Mutating a minibinder against UPF0311 protein GWP63_02515

The target was the UPF0311 protein GWP63_02515 from Halieaceae.

Target sequence: MNLVQEFILTGYLKDPMPVGSGPIGTRMYFEVKEGGRIEGERINATILGGGEWALMGPDGFIRVDVRLQAETDDGAFLYVQYVGLLEMNEPVQNALGNRVGTTFEETYFYTNPRIETGDERYAWLNTTFFIGQGHVLPDLGVEYRVWRPA

Starting binder sequence: SQLERLKRRLKREARELQAKLEAEGIKGERLRSNALWFLIGFVNNYFVETALDDSPEARENRAFLNRVLRRFARQSRKAPPDSSFELLFELIDQ

Computed backbone of the complex, before any changes:
Amino acid sequence: MNLVQEFILTGYLKDPMPVGSGPIGTRMYFEVKEGGRIEGERINATILGGGEWALMGPDGFIRVDVRLQAETDDGAFLYVQYVGLLEMNEPVQNALGNRVGTTFEETYFYTNPRIETGDERYAWLNTTFFIGQGHVLPDLGVEYRVWRPA
Amino acid sequence: SQLERLKRRLKREARELQAKLEAEGIKGERLRSNALWFLIGFVNNYFVETALDDSPEARENRAFLNRVLRRFARQSRKAPPDSSFELLFELIDQ
């Protein structure tokens, strides 16, 4: 299987609001700031907002569940959804606490983005399976390289 | 009581982190962020440690921890970030 990188997605989160700890785990909500980007050869868009519902488990992993709204530079509206798995290793813990970044190499963060739109110019998004590889940016940012199988 | 022991444990660990951050010169929003993530982690760990304990004491402790976490998350956004550990200690003692 070959992977083709289609775009980079960059987003920034507000501080978490704890739903709290219970029998499922510790749930946190992060509001997604406007202004992040999707940037690639075939798609360029601004993130308009959204939310991340993160679940911290007993096993040192955070399970993310994200919804984003974006608008392409030429006016198409996009629905973006993904789940993912993030290891709370030492670099990631440091990044979240100290509001610094990590490298891709030291970060285990993988997601399955899905993108939907009714705009014919971007119809290929509706029928594309994506794989994201993420790392942490300063100030609660995230950046993903986003690939598709070819 | 088990609650008072929990409060002492939480305060001890928070003071250790505070001292470490001060030695590293961490201030402002980074100080607040560290306090918040420390508390999130502490609460999660306590729930994991006590997952099979259905005693009234364990239930009380878990409720207390969720309450401190909620209040800290709400109040620390409105307070000066350099006061974050002072706020945390105040909330623990309530």

All structures and binding effects described here came from computation, not experiment.

Round 1 made the binder mutations Leu21Tyr and Arg30Gly. Leu21, in helix 1, had no steady target contact, while Arg30, in helix 2, hydrogen-bonded to the backbone of target Asn98. The pair was predicted to be deleterious, and the starting design remained the incumbent. Tyr21 found no partner, and Gly30 only grazed target Gly97 and Arg99. The lost hydrogen bond may have mattered, as may glycine's tendency to loosen a helix.

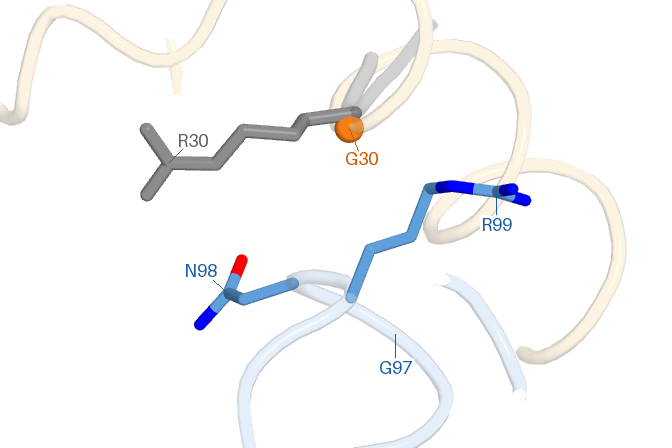
Arg30Gly near target Gly97, Asn98 and Arg99, with the old side chain gray, the new one orange and target residues blue. The close-ups each come from a single predicted structure, whose polar contacts are dashed; the text counts only contacts that most of the models share.

Round 2 introduced Gln2Arg and Asn44His. Gln2, in helix 1, lay away from the interface. Asn44, in helix 2, hydrogen-bonded to target Thr26 and the Gly57 backbone and packed against Thr26 and Met56. The modelled interface improved, and both mutations entered the incumbent. His44 kept those contacts and also packed against Gly57, while Arg2 made no steady contact. Nearby, binder Leu36 reached Asp15 and Trp37 reached Gly97, though Ile40 left Met56. Histidine was the likelier contributor, since its ring can hydrogen-bond while covering more surface, but it was not tested alone.

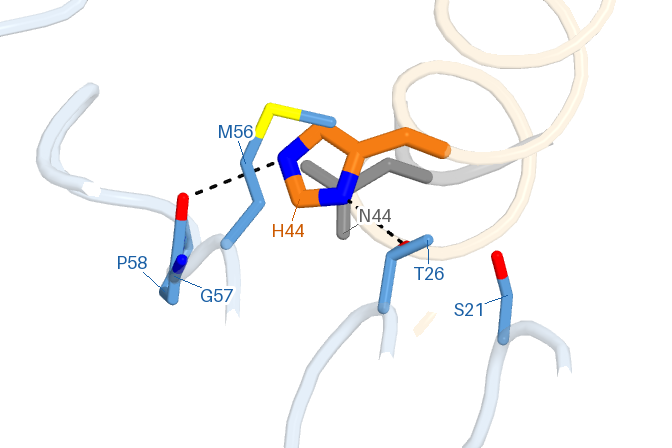
Asn44His beside target Thr26, Met56 and Gly57.

Round 3 paired Glu29Lys with His44Gln. Glu29, in helix 2, sat near the like charge of target Asp15, and His44 lay against Thr26, Met56 and Gly57. Computed binding went down sharply, and the pair was discarded. Lys29 only brushed target Arg99. Gln44 hydrogen-bonded to all of histidine's partners but packed only against Met56, and binder Trp37 lost Pro16 and Gly97. Hydrogen bonds apparently could not replace close packing, although the charge reversal may also have been costly.

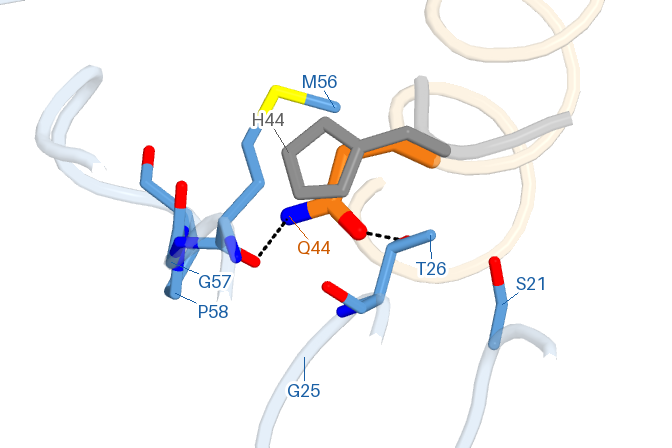
His44Gln among target Thr26, Met56, Gly57 and Pro58.

Round 4 tested Leu36Ala and Asn66Asp. Leu36, in helix 2, rested on target Asp15 and Pro16, and Asn66, in helix 3, hydrogen-bonded to the Ser21 backbone. The modelled interface deteriorated, so the incumbent stayed. Ala36 no longer reached the target, Asp66 merely skimmed Gly20, and binder Trp37 again lost Pro16 and Gly97. Alanine was probably too short to cover the proline, and aspartate lacks asparagine's hydrogen-bond donor.

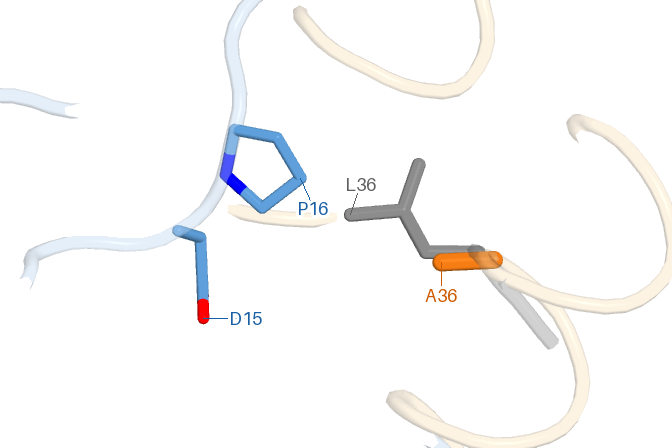
Leu36Ala next to target Asp15 and Pro16.

Round 5 combined Glu29Ile, at the glutamate near target Asp15, with Leu69Tyr, at a helix 3 leucine packed against Pro18. These were predicted to be strongly deleterious and were dropped. The variant could not be placed reliably on the target, so its contacts were unknown. Tyrosine may have crowded the Pro18 surface, or the glutamate may have mattered more than its contacts suggested.

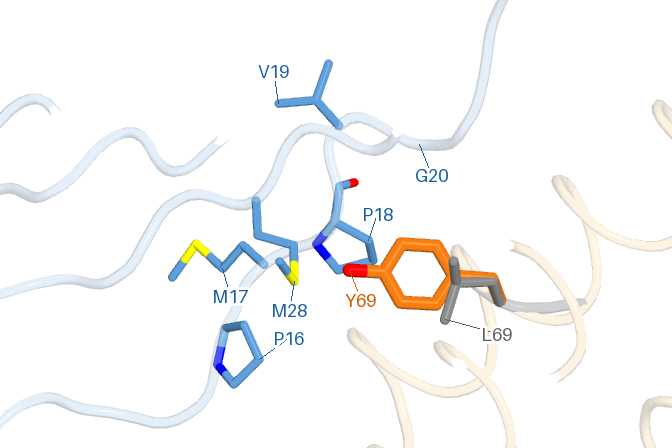
Leu69Tyr near target Pro18 and Gly20, with the variant laid onto the incumbent's pose.

Round 6 brought Trp37Phe and Val48Tyr, both in helix 2. Trp37 nestled among target Pro16, Met28, Phe30, Met88, Leu96 and Gly97, while Val48 touched Pro58. Computed binding fell, and neither was kept. Phe37 picked up Leu140 but lost Met28, Met88 and Gly97, and Tyr48 still touched just Pro58. The smaller ring probably filled this largely hydrophobic pocket less well.

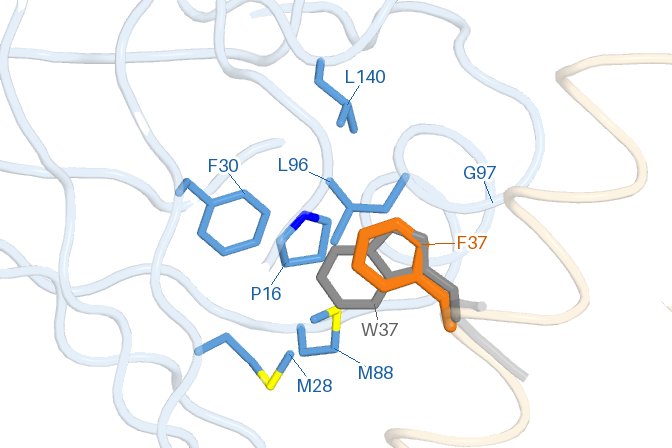
Trp37Phe among target Pro16, Met28, Phe30, Met88, Leu96, Gly97 and Leu140.

Round 7 made Leu21Arg and Ser33Gln. In the incumbent, Leu21 just grazed target Asn98. Ser33, in helix 2, hydrogen-bonded to the backbones of Leu96 and Gly97 and packed against Arg99. The prediction was deleterious, leaving the incumbent in place. Arg21 remained marginal. Gln33 traded the backbone bonds for one to Asp15, and binder Asn34 stopped packing against Gly97. The longer side chain seemed ill suited to so close an approach.

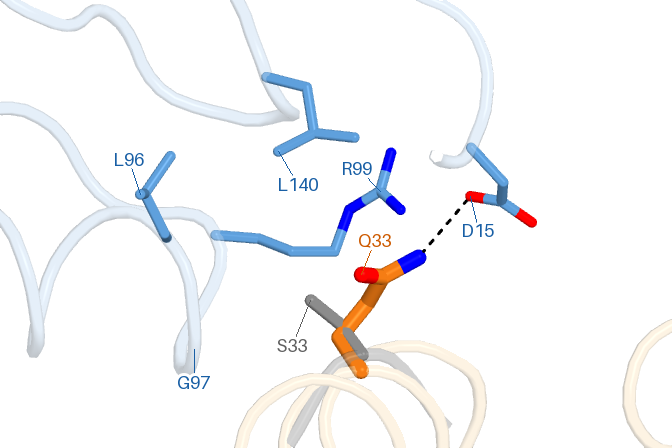
Ser33Gln near target Asp15, Leu96, Gly97 and Arg99.

Round 8 tried Ser33Val and Phe47Leu. Ser33 bonded to the target backbone at Leu96 and Gly97, and Phe47, farther along helix 2, lay over Ser21 and Gly22. The modelled interface deteriorated badly, and both were rejected. No trustworthy pose emerged. Valine has no hydroxyl for those bonds, and leucine lacks a flat face to lay over glycine, so either could have been responsible.

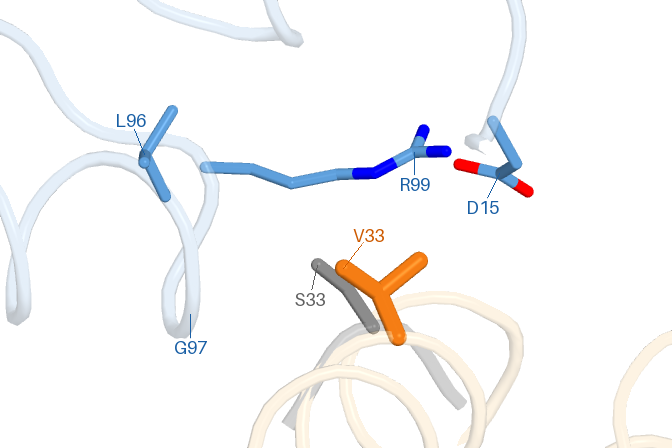
Ser33Val near target Leu96, Gly97 and Arg99.

Round 9 introduced Glu29Met and Ala73Glu. Glu29 neighboured target Asp15, and Ala73, in helix 3, packed against Pro18. Computed binding dropped steeply, and the incumbent stood. The pose was again too uncertain to interpret. A larger, charged residue plausibly fit poorly against the proline, but Glu29 had also been replaced, as in other steep declines.

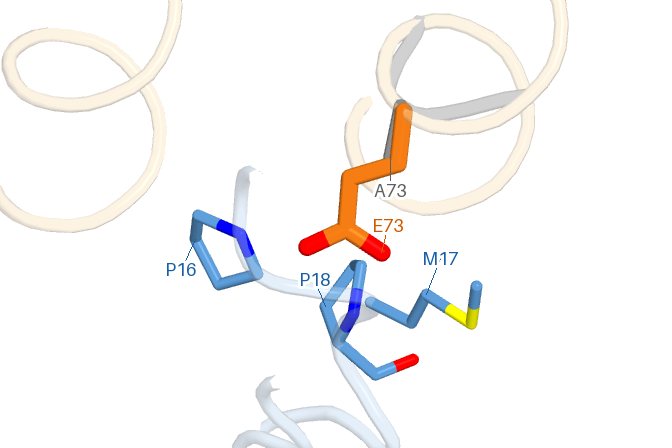
Ala73Glu beside target Pro16, Met17 and Pro18, with the variant laid onto the incumbent's pose.

Round 10 paired Arg30Asp with Asn34Thr in helix 2. Arg30 bonded to the target's Asn98 backbone. Asn34 packed against Gly97 and hydrogen-bonded to it, including backbone to backbone, and to Asn98. The pair was predicted to be highly deleterious and was set aside. Asp30 formed a salt bridge with Arg99 but approached the like-charged Asp139. Thr34 kept only a bond to the Gly97 backbone, and binder Ser33 lost its bonds to Leu96 and Gly97. The salt bridge apparently could not repay the disrupted network.

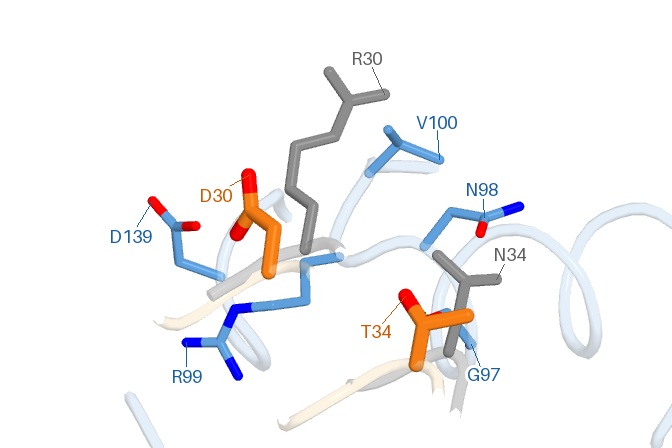
Asn34Thr and Arg30Asp near target Gly97, Asn98, Arg99 and Asp139.

Round 11 tested Ser33Asn and Phe47Ser. Ser33 met target Leu96, Gly97 and Arg99, while Phe47 covered Ser21 and Gly22. Computed binding went down, so neither was adopted. Asn33 preserved the backbone bonds but left Arg99, and binder Asn34 lost its backbone-to-backbone bond with Gly97. Ser47 replaced ring packing with a hydrogen bond to Ser21. Both the snug fit of serine and the breadth of phenylalanine may have been missed.

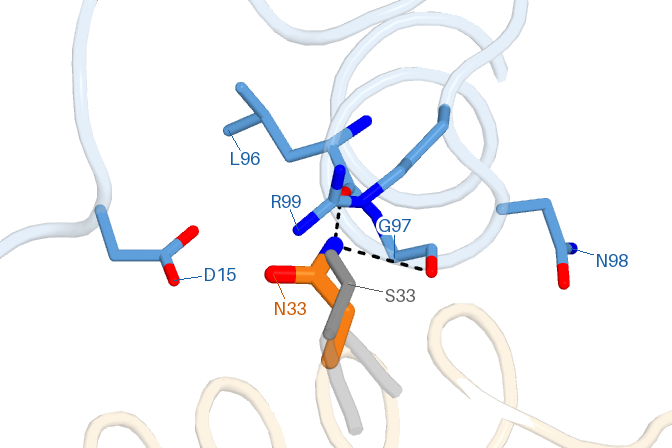
Ser33Asn near target Leu96, Gly97, Asn98 and Arg99.

Round 12 combined Ile40Val and Leu69Met. Ile40, in helix 2, packed against target Met28, and Leu69 against Pro18. The predicted effect was neutral, and the incumbent was retained. Both replacements kept these partners, and Met69 added Gly20, although binder Trp37 lost Met28. Similar nonpolar side chains seemed tolerated here, unless opposing effects cancelled.

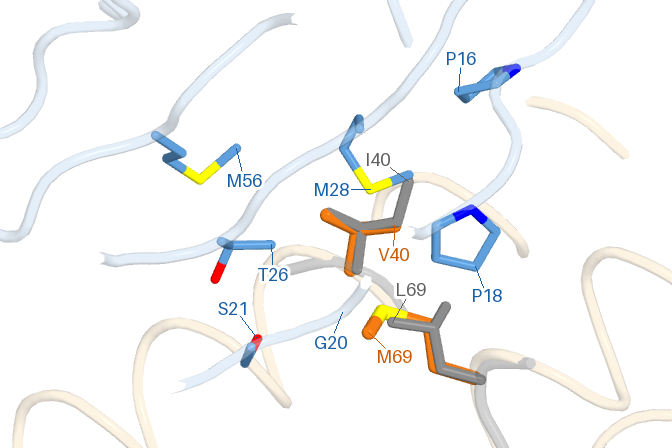
Ile40Val and Leu69Met near target Pro18, Gly20 and Met28.

Round 13 made Val43Ala and His44Asp in helix 2. Val43 scarcely reached target Ser21, whereas His44 engaged Thr26, Met56 and Gly57. The modelled interface deteriorated, and the mutations were dropped. Ala43 stayed peripheral. Asp44 held Thr26 and Met56 but lost Gly57 entirely, suggesting that a short, negative side chain could not span this site.

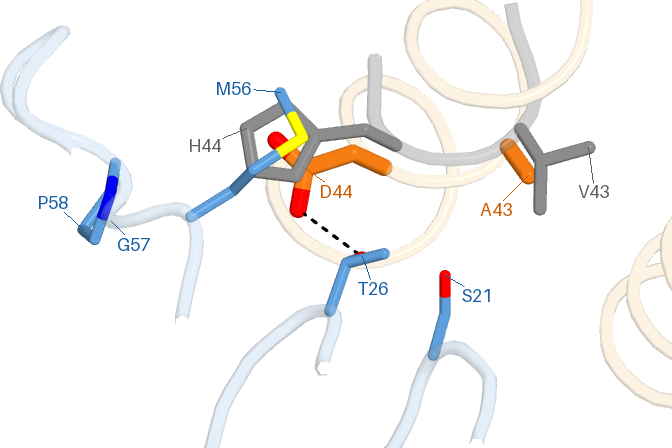
His44Asp and Val43Ala near target Ser21, Thr26, Met56 and Gly57.

Round 14 introduced Leu52Asp, in a loop, and Arg62Lys, in helix 3. Neither original residue steadily touched the target. The pair was predicted to be beneficial and joined the incumbent. The replacements made no steady contact either, so the interface did not explain the gain. An effect on the binder's own fold was possible.

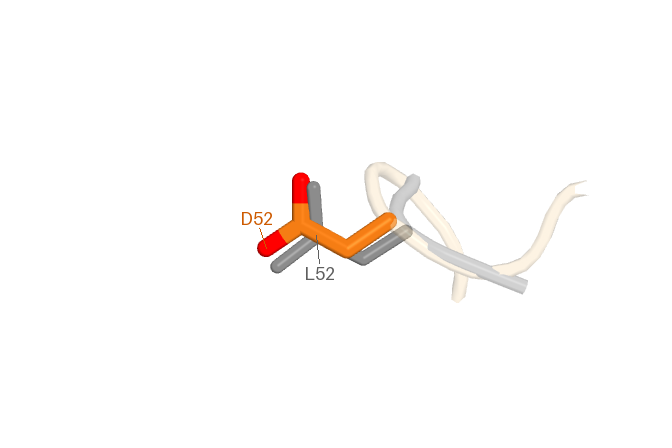
Leu52Asp, with no target residue close enough to be drawn.

Round 15 tried Asn66Tyr and Leu69Phe in helix 3. Asn66 bonded to the target's Ser21 backbone, and Leu69 rested on Pro18. Computed binding declined, and the incumbent was kept. Tyr66 gave up the hydrogen bond to pack against Pro18 and Gly20, Phe69 stayed on Pro18, and binder Arg77 newly reached Asp15 and Met17. The bulky rings may have nudged the helix into a less favorable position.

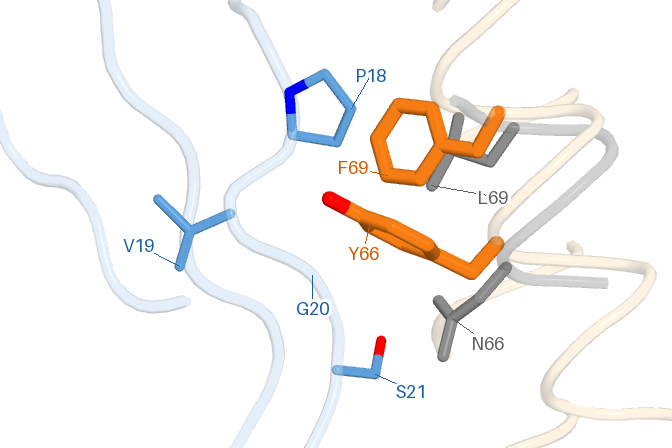
Asn66Tyr and Leu69Phe beside target Pro18, Gly20 and Ser21.

The best design was the incumbent from round 14, carrying Gln2Arg, Asn44His, Leu52Asp and Arg62Lys. Its predicted binding was far better than that of the start, and its interface was modelled with confidence.

Final binder sequence: SRLERLKRRLKREARELQAKLEAEGIKGERLRSNALWFLIGFVHNYFVETADDDSPEARENKAFLNRVLRRFARQSRKAPPDSSFELLFELIDQ

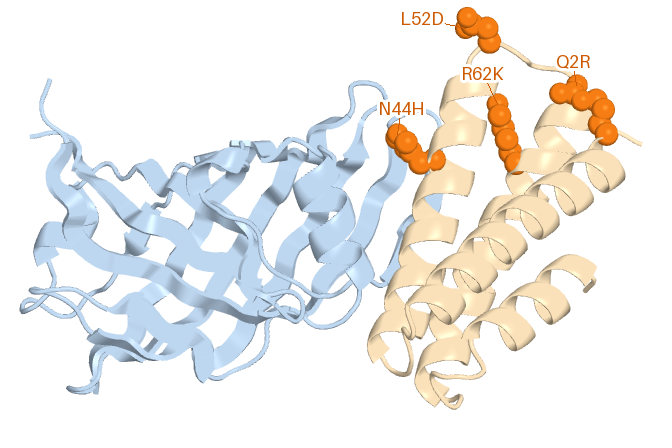
The final complex, with the target pale blue, the binder pale orange and side chains that differ from the start as orange spheres.

For this target, the predictions favored an interface carried by binder helix 2, although mutations always came in pairs and single-position preferences were inferred. Trp37 filled the hydrophobic pocket around target Met28, Phe30 and Leu96, flanked by Leu36 on Pro16 and a medium nonpolar residue at binder position 40. Arg30, the small Ser33 and Asn34 supplied hydrogen bonds to target Leu96 through Asn98. His44 combined bonding and packing at target Thr26, Met56 and Gly57, and Phe47 covered Ser21 and Gly22. In helix 3, the predictions favored Asn66 as a partner for the target backbone, with leucine or methionine at 69 and alanine at 73 against target Pro18.

The changes to avoid, by the same predictions, were shrinking binder Leu36, Trp37 or Phe47, enlarging Ser33, putting aromatic rings at 66 and 69, and trading close packing or backbone bonds for new polar contacts. Binder Glu29 also appeared best left alone: despite the like charge of target Asp15 nearby, every pair that replaced it was predicted to be strongly deleterious.